The surface this nanobody covers combines a short stretch of strand, a hydrophobic patch built partly from helices, and loops and charged side chains around them. It belongs to a DUF3168 domain-containing protein from Bradyrhizobium, and the sequence here may be one domain of it.

Target sequence: MSDTPVLATFPATIQLTAQHVADQIIAAFEGGSNYWIEEVTPKKGRELAKERPWYACPNVWSGDFLIEIKVQEDKAYELTPASIKTGLDYLSKQAASRIAEIVEENGDAETGDVFLQACLFGDIVYG

Starting nanobody: EVQLVESGGGLVQPGGSLRLSCAASGFTLKRYGVSWVRQAPGKGLEWIGTIFGIVSKEYNPSLKSLVTISRDNSKNTLYLQMNSLRAEDTATYYCAATENFSSASSIGALDYWGQGTTVTVSS

Predicted structure:
Amino acid sequence: MSDTPVLATFPATIQLTAQHVADQIIAAFEGGSNYWIEEVTPKKGRELAKERPWYACPNVWSGDFLIEIKVQEDKAYELTPASIKTGLDYLSKQAASRIAEIVEENGDAETGDVFLQACLFGDIVYG
Amino acid sequence: EVQLVESGGGLVQPGGSLRLSCAASGFTLKRYGVSWVRQAPGKGLEWIGTIFGIVSKEYNPSLKSLVTISRDNSKNTLYLQMNSLRAEDTATYYCAATENFSSASSIGALDYWGQGTTVTVSS
């Protein structure tokens, strides 16, 4: 920043689909986030899944979901539709390259983990 | 090496309860889809239920009221609790796993199998 002045500022519109969300959740639950998550329990929204596993179905993420993320015996967090907005706000300000990975479908397990933490915490807490 | 070892089988009276264990080594259960499957004498394999890594469980609808799958992450061990046992629950019980979560509830897609533990329900 202090070494090179800003040349330009421009707005951009990024559209996130339910499929983009499902892909990041798959990446997180199946590998990226299991080092800090003990158990995931769908409290609301699982009934919208048409296939197994439920979290791979975009219908869940476009609905009114409530997913409990247990990190230890007496500590859990809720993932809700509002969490997605929280996550996108964090990523756009602090990790815009991760948004590109998500929409271009070239992320990995770490992309999923960062997405999930951004949604739950508005920050990166673990790792 | 990836290894699954079932234990806890034995003779139990009708109406009784039994908890089977599946100890995993060489991999972390949180990273795999793991299923319980059984085979009654002279019959084919029957899927009981699956735990998908850190996510919730799915059960064979016909067995859902009789069984509970749980996991102890600190012991890297999967459990099958069976209640109100009947003679038709006599079988060899296997745990089996795959890294492919989307196919973990399909018996044909399970890659790693234990040797099984035998449960006999008899008076």

Every structure and binding effect here is computed rather than measured. Numbering runs sequentially along each chain and follows no antibody scheme.

The first variant is F101E in CDR3, where the binder's Phe101 rests against target Glu30. Computed binding goes down sharply, and the nanobody can no longer be placed reliably. The likely trouble is that a carboxylate beside Glu30 trades a packing contact for repulsion between like charges.

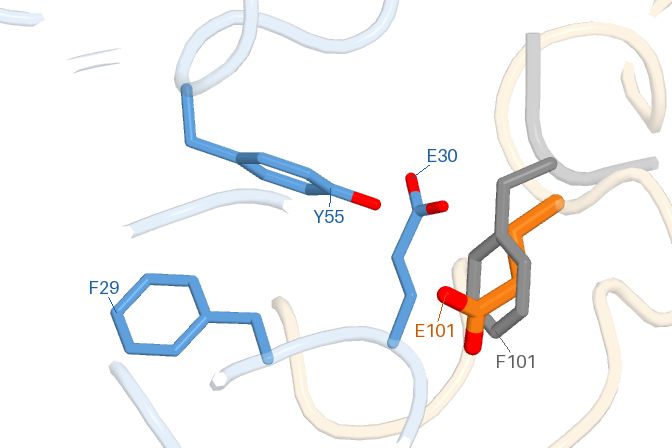
F101E is laid onto the earlier pose near target Phe29, Glu30 and Tyr55, with the old side chain gray, the new one orange and target residues blue. In every panel, a dashed line is a polar contact in that particular model; the text goes by what most predictions agree on, which may be fewer bonds.

Again from the start, R31S and F101I come together. Arg31 in CDR1 only grazes target Gly31 and Asn34, while Phe101 lies on target Glu30. The pair is superior by the score and becomes the best design so far. Ile101 keeps the Glu30 contact, Ser31 brushes Asn34, and binder Ser102 now meets target Pro53. A ring seems unnecessary at 101, though neither swap can be credited alone.

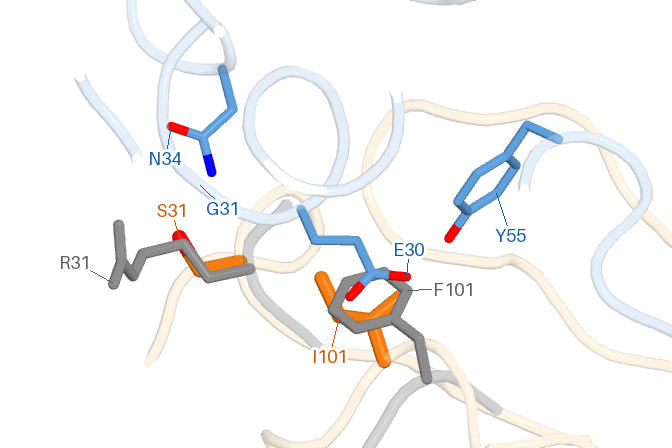
F101I and R31S are shown with target Glu30, Gly31, Asn34 and Tyr55.

S56L changes a CDR2 serine that hydrogen-bonds to the main chain of target Val40, in the strand. Computed binding holds about level, so serine stays. Leucine keeps the backbone-to-backbone bond, gives up a further bond to Val40 and leans on target Glu39. The main-chain pairing probably matters more here than the side chain.

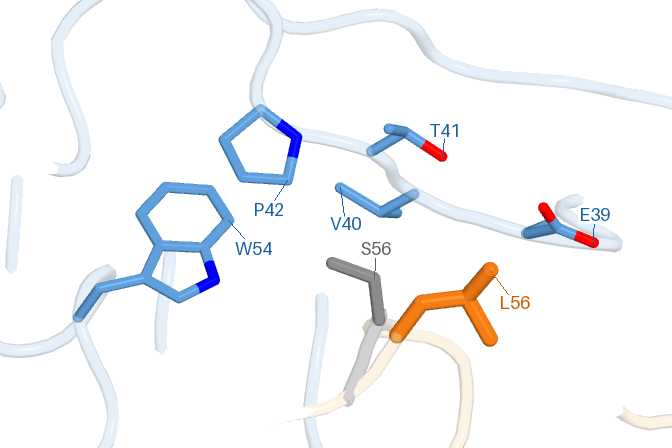
S56L appears beside target Glu39, Val40, Thr41 and Pro42.

The next variant combines I54R and E58K in CDR2. Ile54 nestles among target Phe29, Asn34, Ile37 and Val40 and pairs with the Val40 backbone, while Glu58 forms a salt bridge with target Arg46 and touches target Arg52. By the score the result is far inferior, with no dependable pose. Either a charge in the hydrophobic patch or a lysine facing arginines could be responsible.

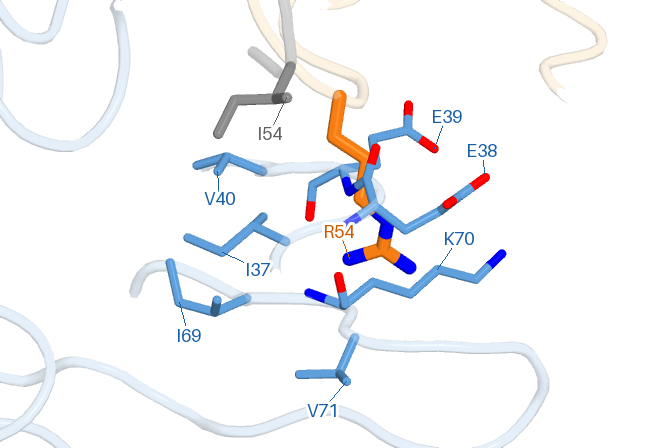
I54R is laid onto the earlier pose near target Ile37, Glu38, Glu39 and Val40.

F52I replaces the CDR2 ring that lies against target Pro53. A large drop in computed binding follows. Isoleucine only skims target Pro53 and Tyr55, and a new hydrogen bond from binder Ser105 to target Arg52 does not compensate. Aromatic faces stack well on proline, which a short branched chain presumably cannot imitate.

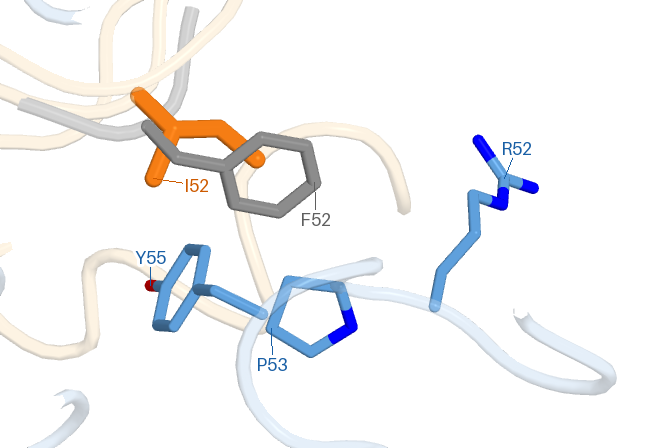
F52I is shown with target Arg52, Pro53 and Tyr55.

In CDR1, K30Y swaps a lysine that lies along target Asn34 and hydrogen-bonds to the backbone of Asn34 and Ile37. Computed binding goes down steeply, and no convincing complex emerges. A flexible chain ending in an ammonium group suits backbone carbonyls, and a rigid phenol probably cannot reach them in the same way.

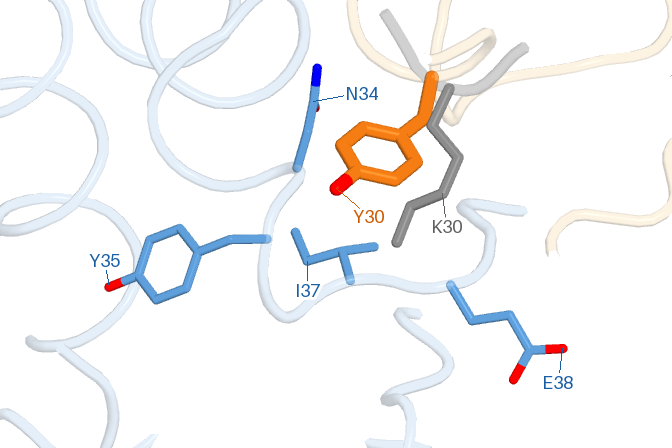
K30Y is drawn with target Asn34, Tyr35, Ile37 and Glu38.

F52Y adds a hydroxyl to the binder ring resting on target Pro53. Computed binding goes up, making this the best design so far. Tyr52 keeps Pro53 and also reaches target Tyr55, while binder Glu58 gains contact with target Trp54. Tyrosine appears to preserve the fit of ring on proline while covering more of the patch.

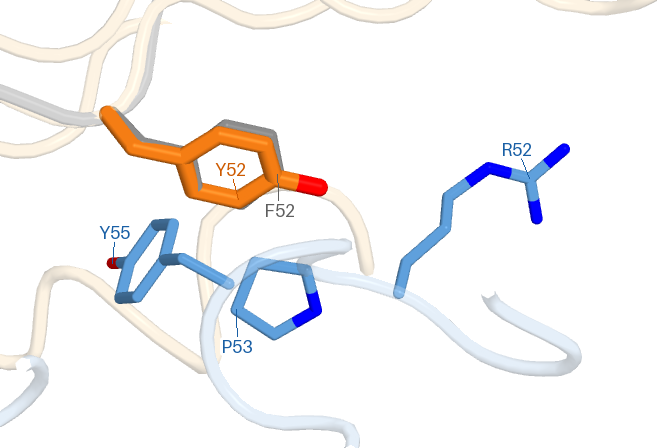
F52Y is shown with target Arg52, Pro53 and Tyr55.

Y52M then puts a flexible thioether in place of that ring on target Pro53 and Tyr55. The variant is far inferior by the score. Methionine still touches Pro53 but loses Tyr55, and binder Glu58 leaves target Trp54. Taken with isoleucine, this suggests that the position needs an aromatic ring, and that hydrophobicity alone is insufficient.

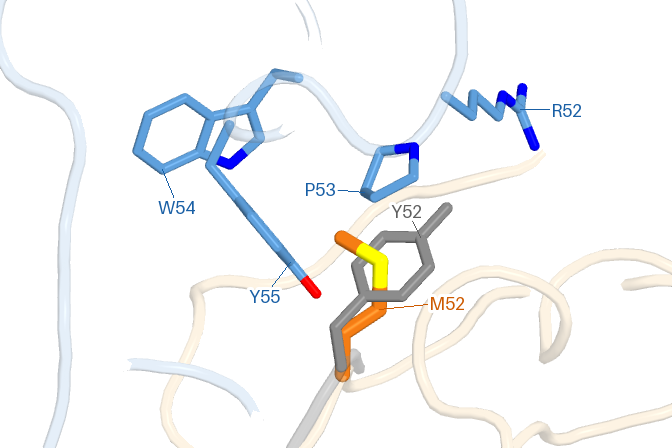
Y52M appears with target Arg52, Pro53, Trp54 and Tyr55.

I54Y enlarges the binder residue seated among target Phe29, Asn34, Ile37 and Val40. Computed binding falls a long way. The tyrosine adds contacts with target Glu38 and Glu39 and a hydrogen bond to the Phe29 backbone, but its neighbours rearrange: binder Ser56 abandons its Val40 pairing for target Trp54, and binder Tyr52 loses target Tyr55. The larger ring seems to fit only by displacing the loop.

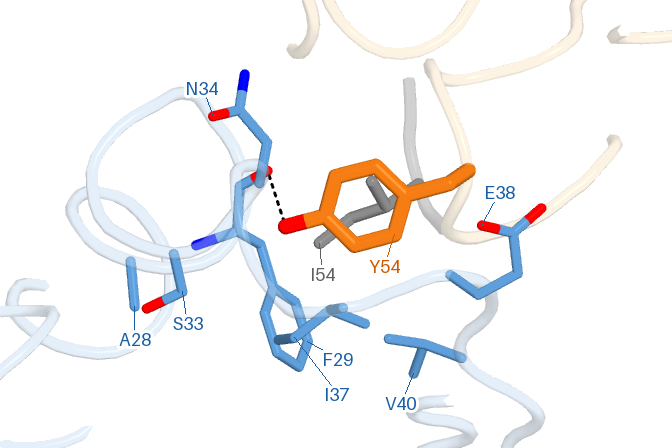
I54Y is shown among target Phe29, Asn34, Ile37, Glu38 and Val40.

S102A removes the hydroxyl from the CDR3 serine touching target Pro53. Computed binding is essentially unchanged, and serine is retained. Alanine makes the same contact, and binder Glu58 picks up a salt bridge with target Arg52. The hydroxyl looks dispensable.

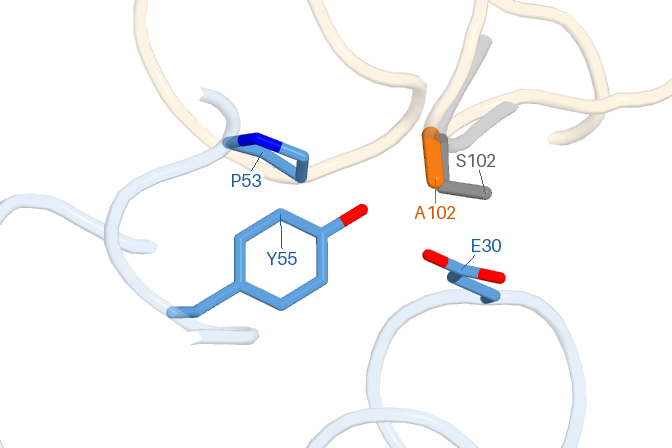
S102A is drawn with target Glu30, Pro53 and Tyr55.

V55I adds one carbon to the CDR2 valine set against target Phe29, Val40, Trp54 and Tyr55. By the score, this variant is much inferior. Isoleucine keeps the aromatic contacts but loses Val40. The space may be closely matched to valine, although so modest a contact change hardly explains the size of the drop.

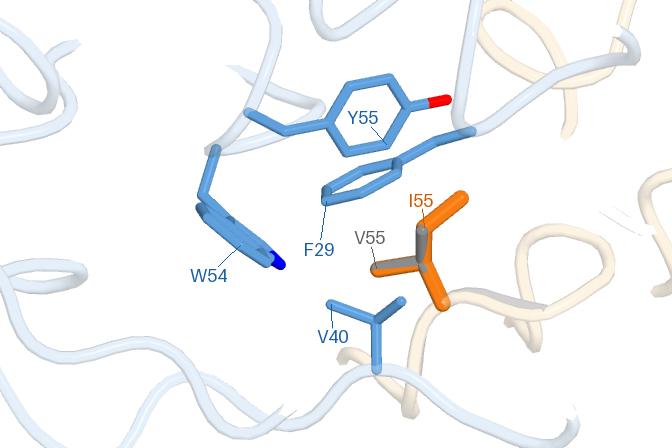
V55I is shown among target Phe29, Val40, Trp54 and Tyr55.

S102H tries a larger side chain where binder Ser102 meets target Pro53. The outcome is about even, so the swap is not carried forward. Histidine keeps Pro53, reaches target Ile26 and Glu30, and hydrogen-bonds to the latter. Those gains may merely repay the cost of stripping water from polar groups.

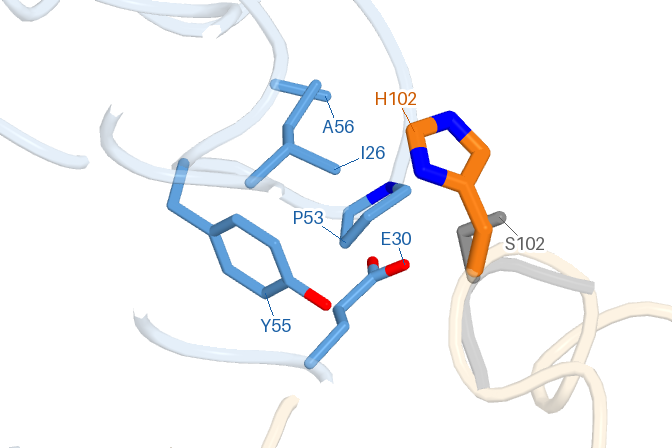
S102H appears with target Ile26, Glu30, Pro53 and Tyr55.

S56P alters the binder residue whose backbone pairs with target Val40. Computed binding goes down heavily. Proline touches target Val40 and Pro42, but the pairing is gone, as is the bond from framework Arg71 to the backbone of target Glu38. Proline has no amide hydrogen and restricts the main chain, which would explain why it fails where leucine is tolerated.

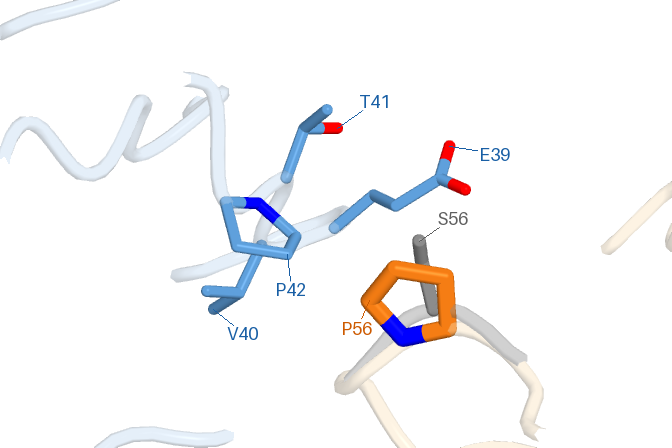
S56P is drawn beside target Glu39, Val40, Thr41 and Pro42.

In CDR3, S105K replaces a serine in only glancing contact with target Arg52. It proves far inferior by the score. The lysine finds no stable partner, framework Trp47 comes off Arg52, and binder Glu58 loses target Trp54. A positive charge near that arginine plausibly disturbs this side of the interface.

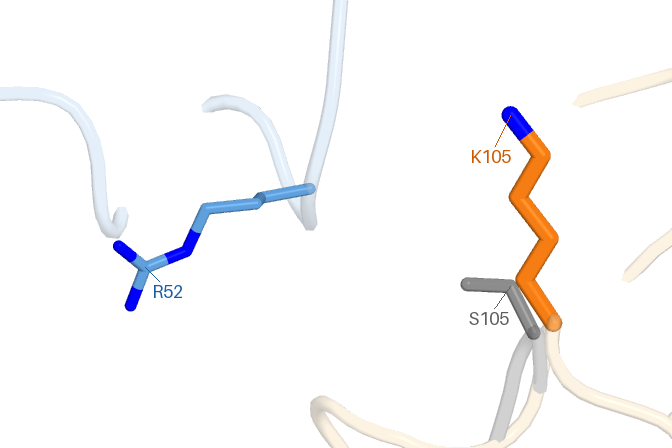
S105K is shown with target Arg52.

K57P changes a CDR2 lysine whose backbone hydrogen-bonds to target Arg46. Computed binding goes up by a wide margin, and this becomes the best design so far. The contacts do not explain it: Pro57 merely brushes target Glu39, and binder Glu58 stops touching target Arg52. Proline may hold the backbone in its bound shape, or removing a positive charge near the target's arginines may help.

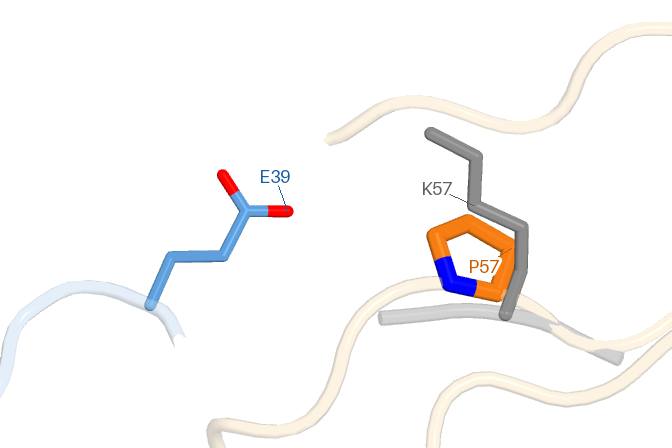
K57P is shown with target Glu39.

On that background, S56L is combined with S106Y. Binder Ser56 bonds to the backbone of target Val40 and touches target Glu39, whereas Ser106 in CDR3 has no lasting contact. Computed binding goes down, and both serines stay. Leu56 keeps the pairing and lies against target Glu39 and Thr41, while Tyr106 just reaches target Arg52. Leucine's earlier neutrality casts suspicion on the tyrosine, but leucine now neighbours Pro57, so the cause remains open.

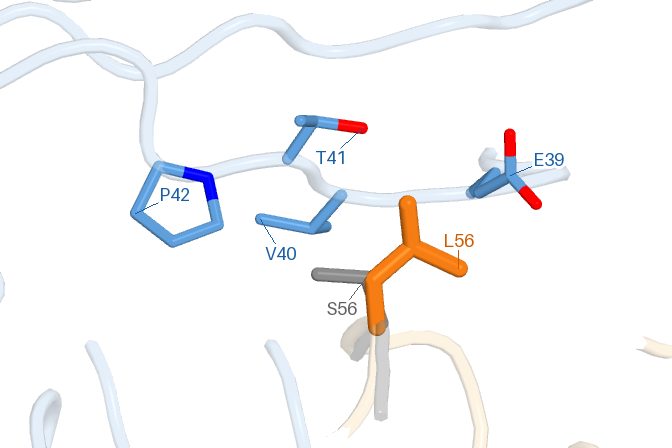
S56L is drawn with target Glu39, Val40, Thr41 and Pro42.

S31Y places a ring where the CDR1 serine lightly touches target Asn34. Computed binding hardly moves, and serine is kept. Tyrosine settles against target Gly31 and Asn34, but extra contact at this apparently peripheral spot seems to add little.

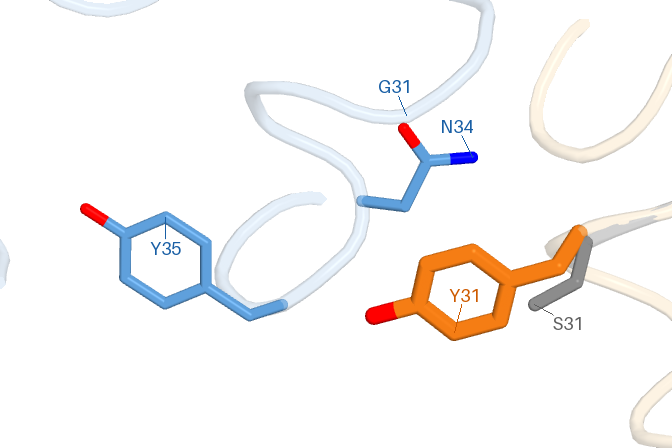
S31Y appears with target Gly31, Asn34 and Tyr35.

The best design overall carries R31S, F52Y, K57P and F101I. It is far superior to the start by the score, and its interface is predicted with confidence.

Final nanobody: EVQLVESGGGLVQPGGSLRLSCAASGFTLKSYGVSWVRQAPGKGLEWIGTIYGIVSPEYNPSLKSLVTISRDNSKNTLYLQMNSLRAEDTATYYCAATENISSASSIGALDYWGQGTTVTVSS

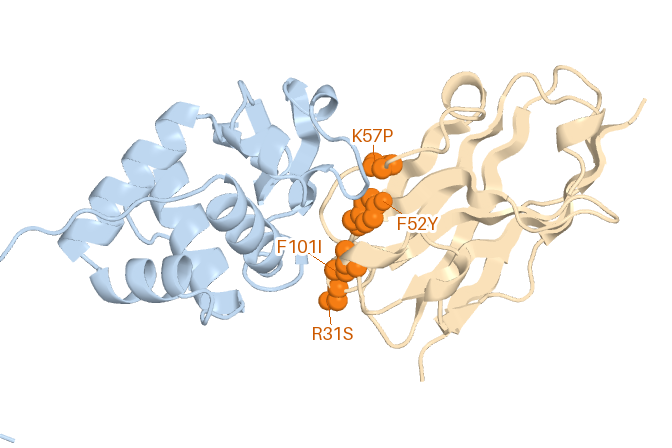
The whole final complex has the target in pale blue and the binder in pale orange, with orange spheres for side chains that differ from the start.

The predictions favor a binder built around CDR2. They prefer an aromatic at 52, tyrosine best of those tried, against target Pro53 and Tyr55, with Ile54 and Val55 fitted to the hydrophobic patch around target Phe29. Binder position 56 needs a backbone able to pair with target Val40, and proline is favored at 57. Binder Glu58 complements target Arg46, although it is never changed alone. Outside that loop, the predictions favor Lys30 for the backbone of target Asn34 and Ile37, and a nonpolar residue at 101 against target Glu30, while binder positions 31 and 102 accept side chains of quite different sizes. The binder changes to avoid are extra bulk at 54 or 55, loss of the ring at 52, tyrosine at 30, proline at 56, a negative charge at 101, and added positive charge near the target's Arg46 and Arg52.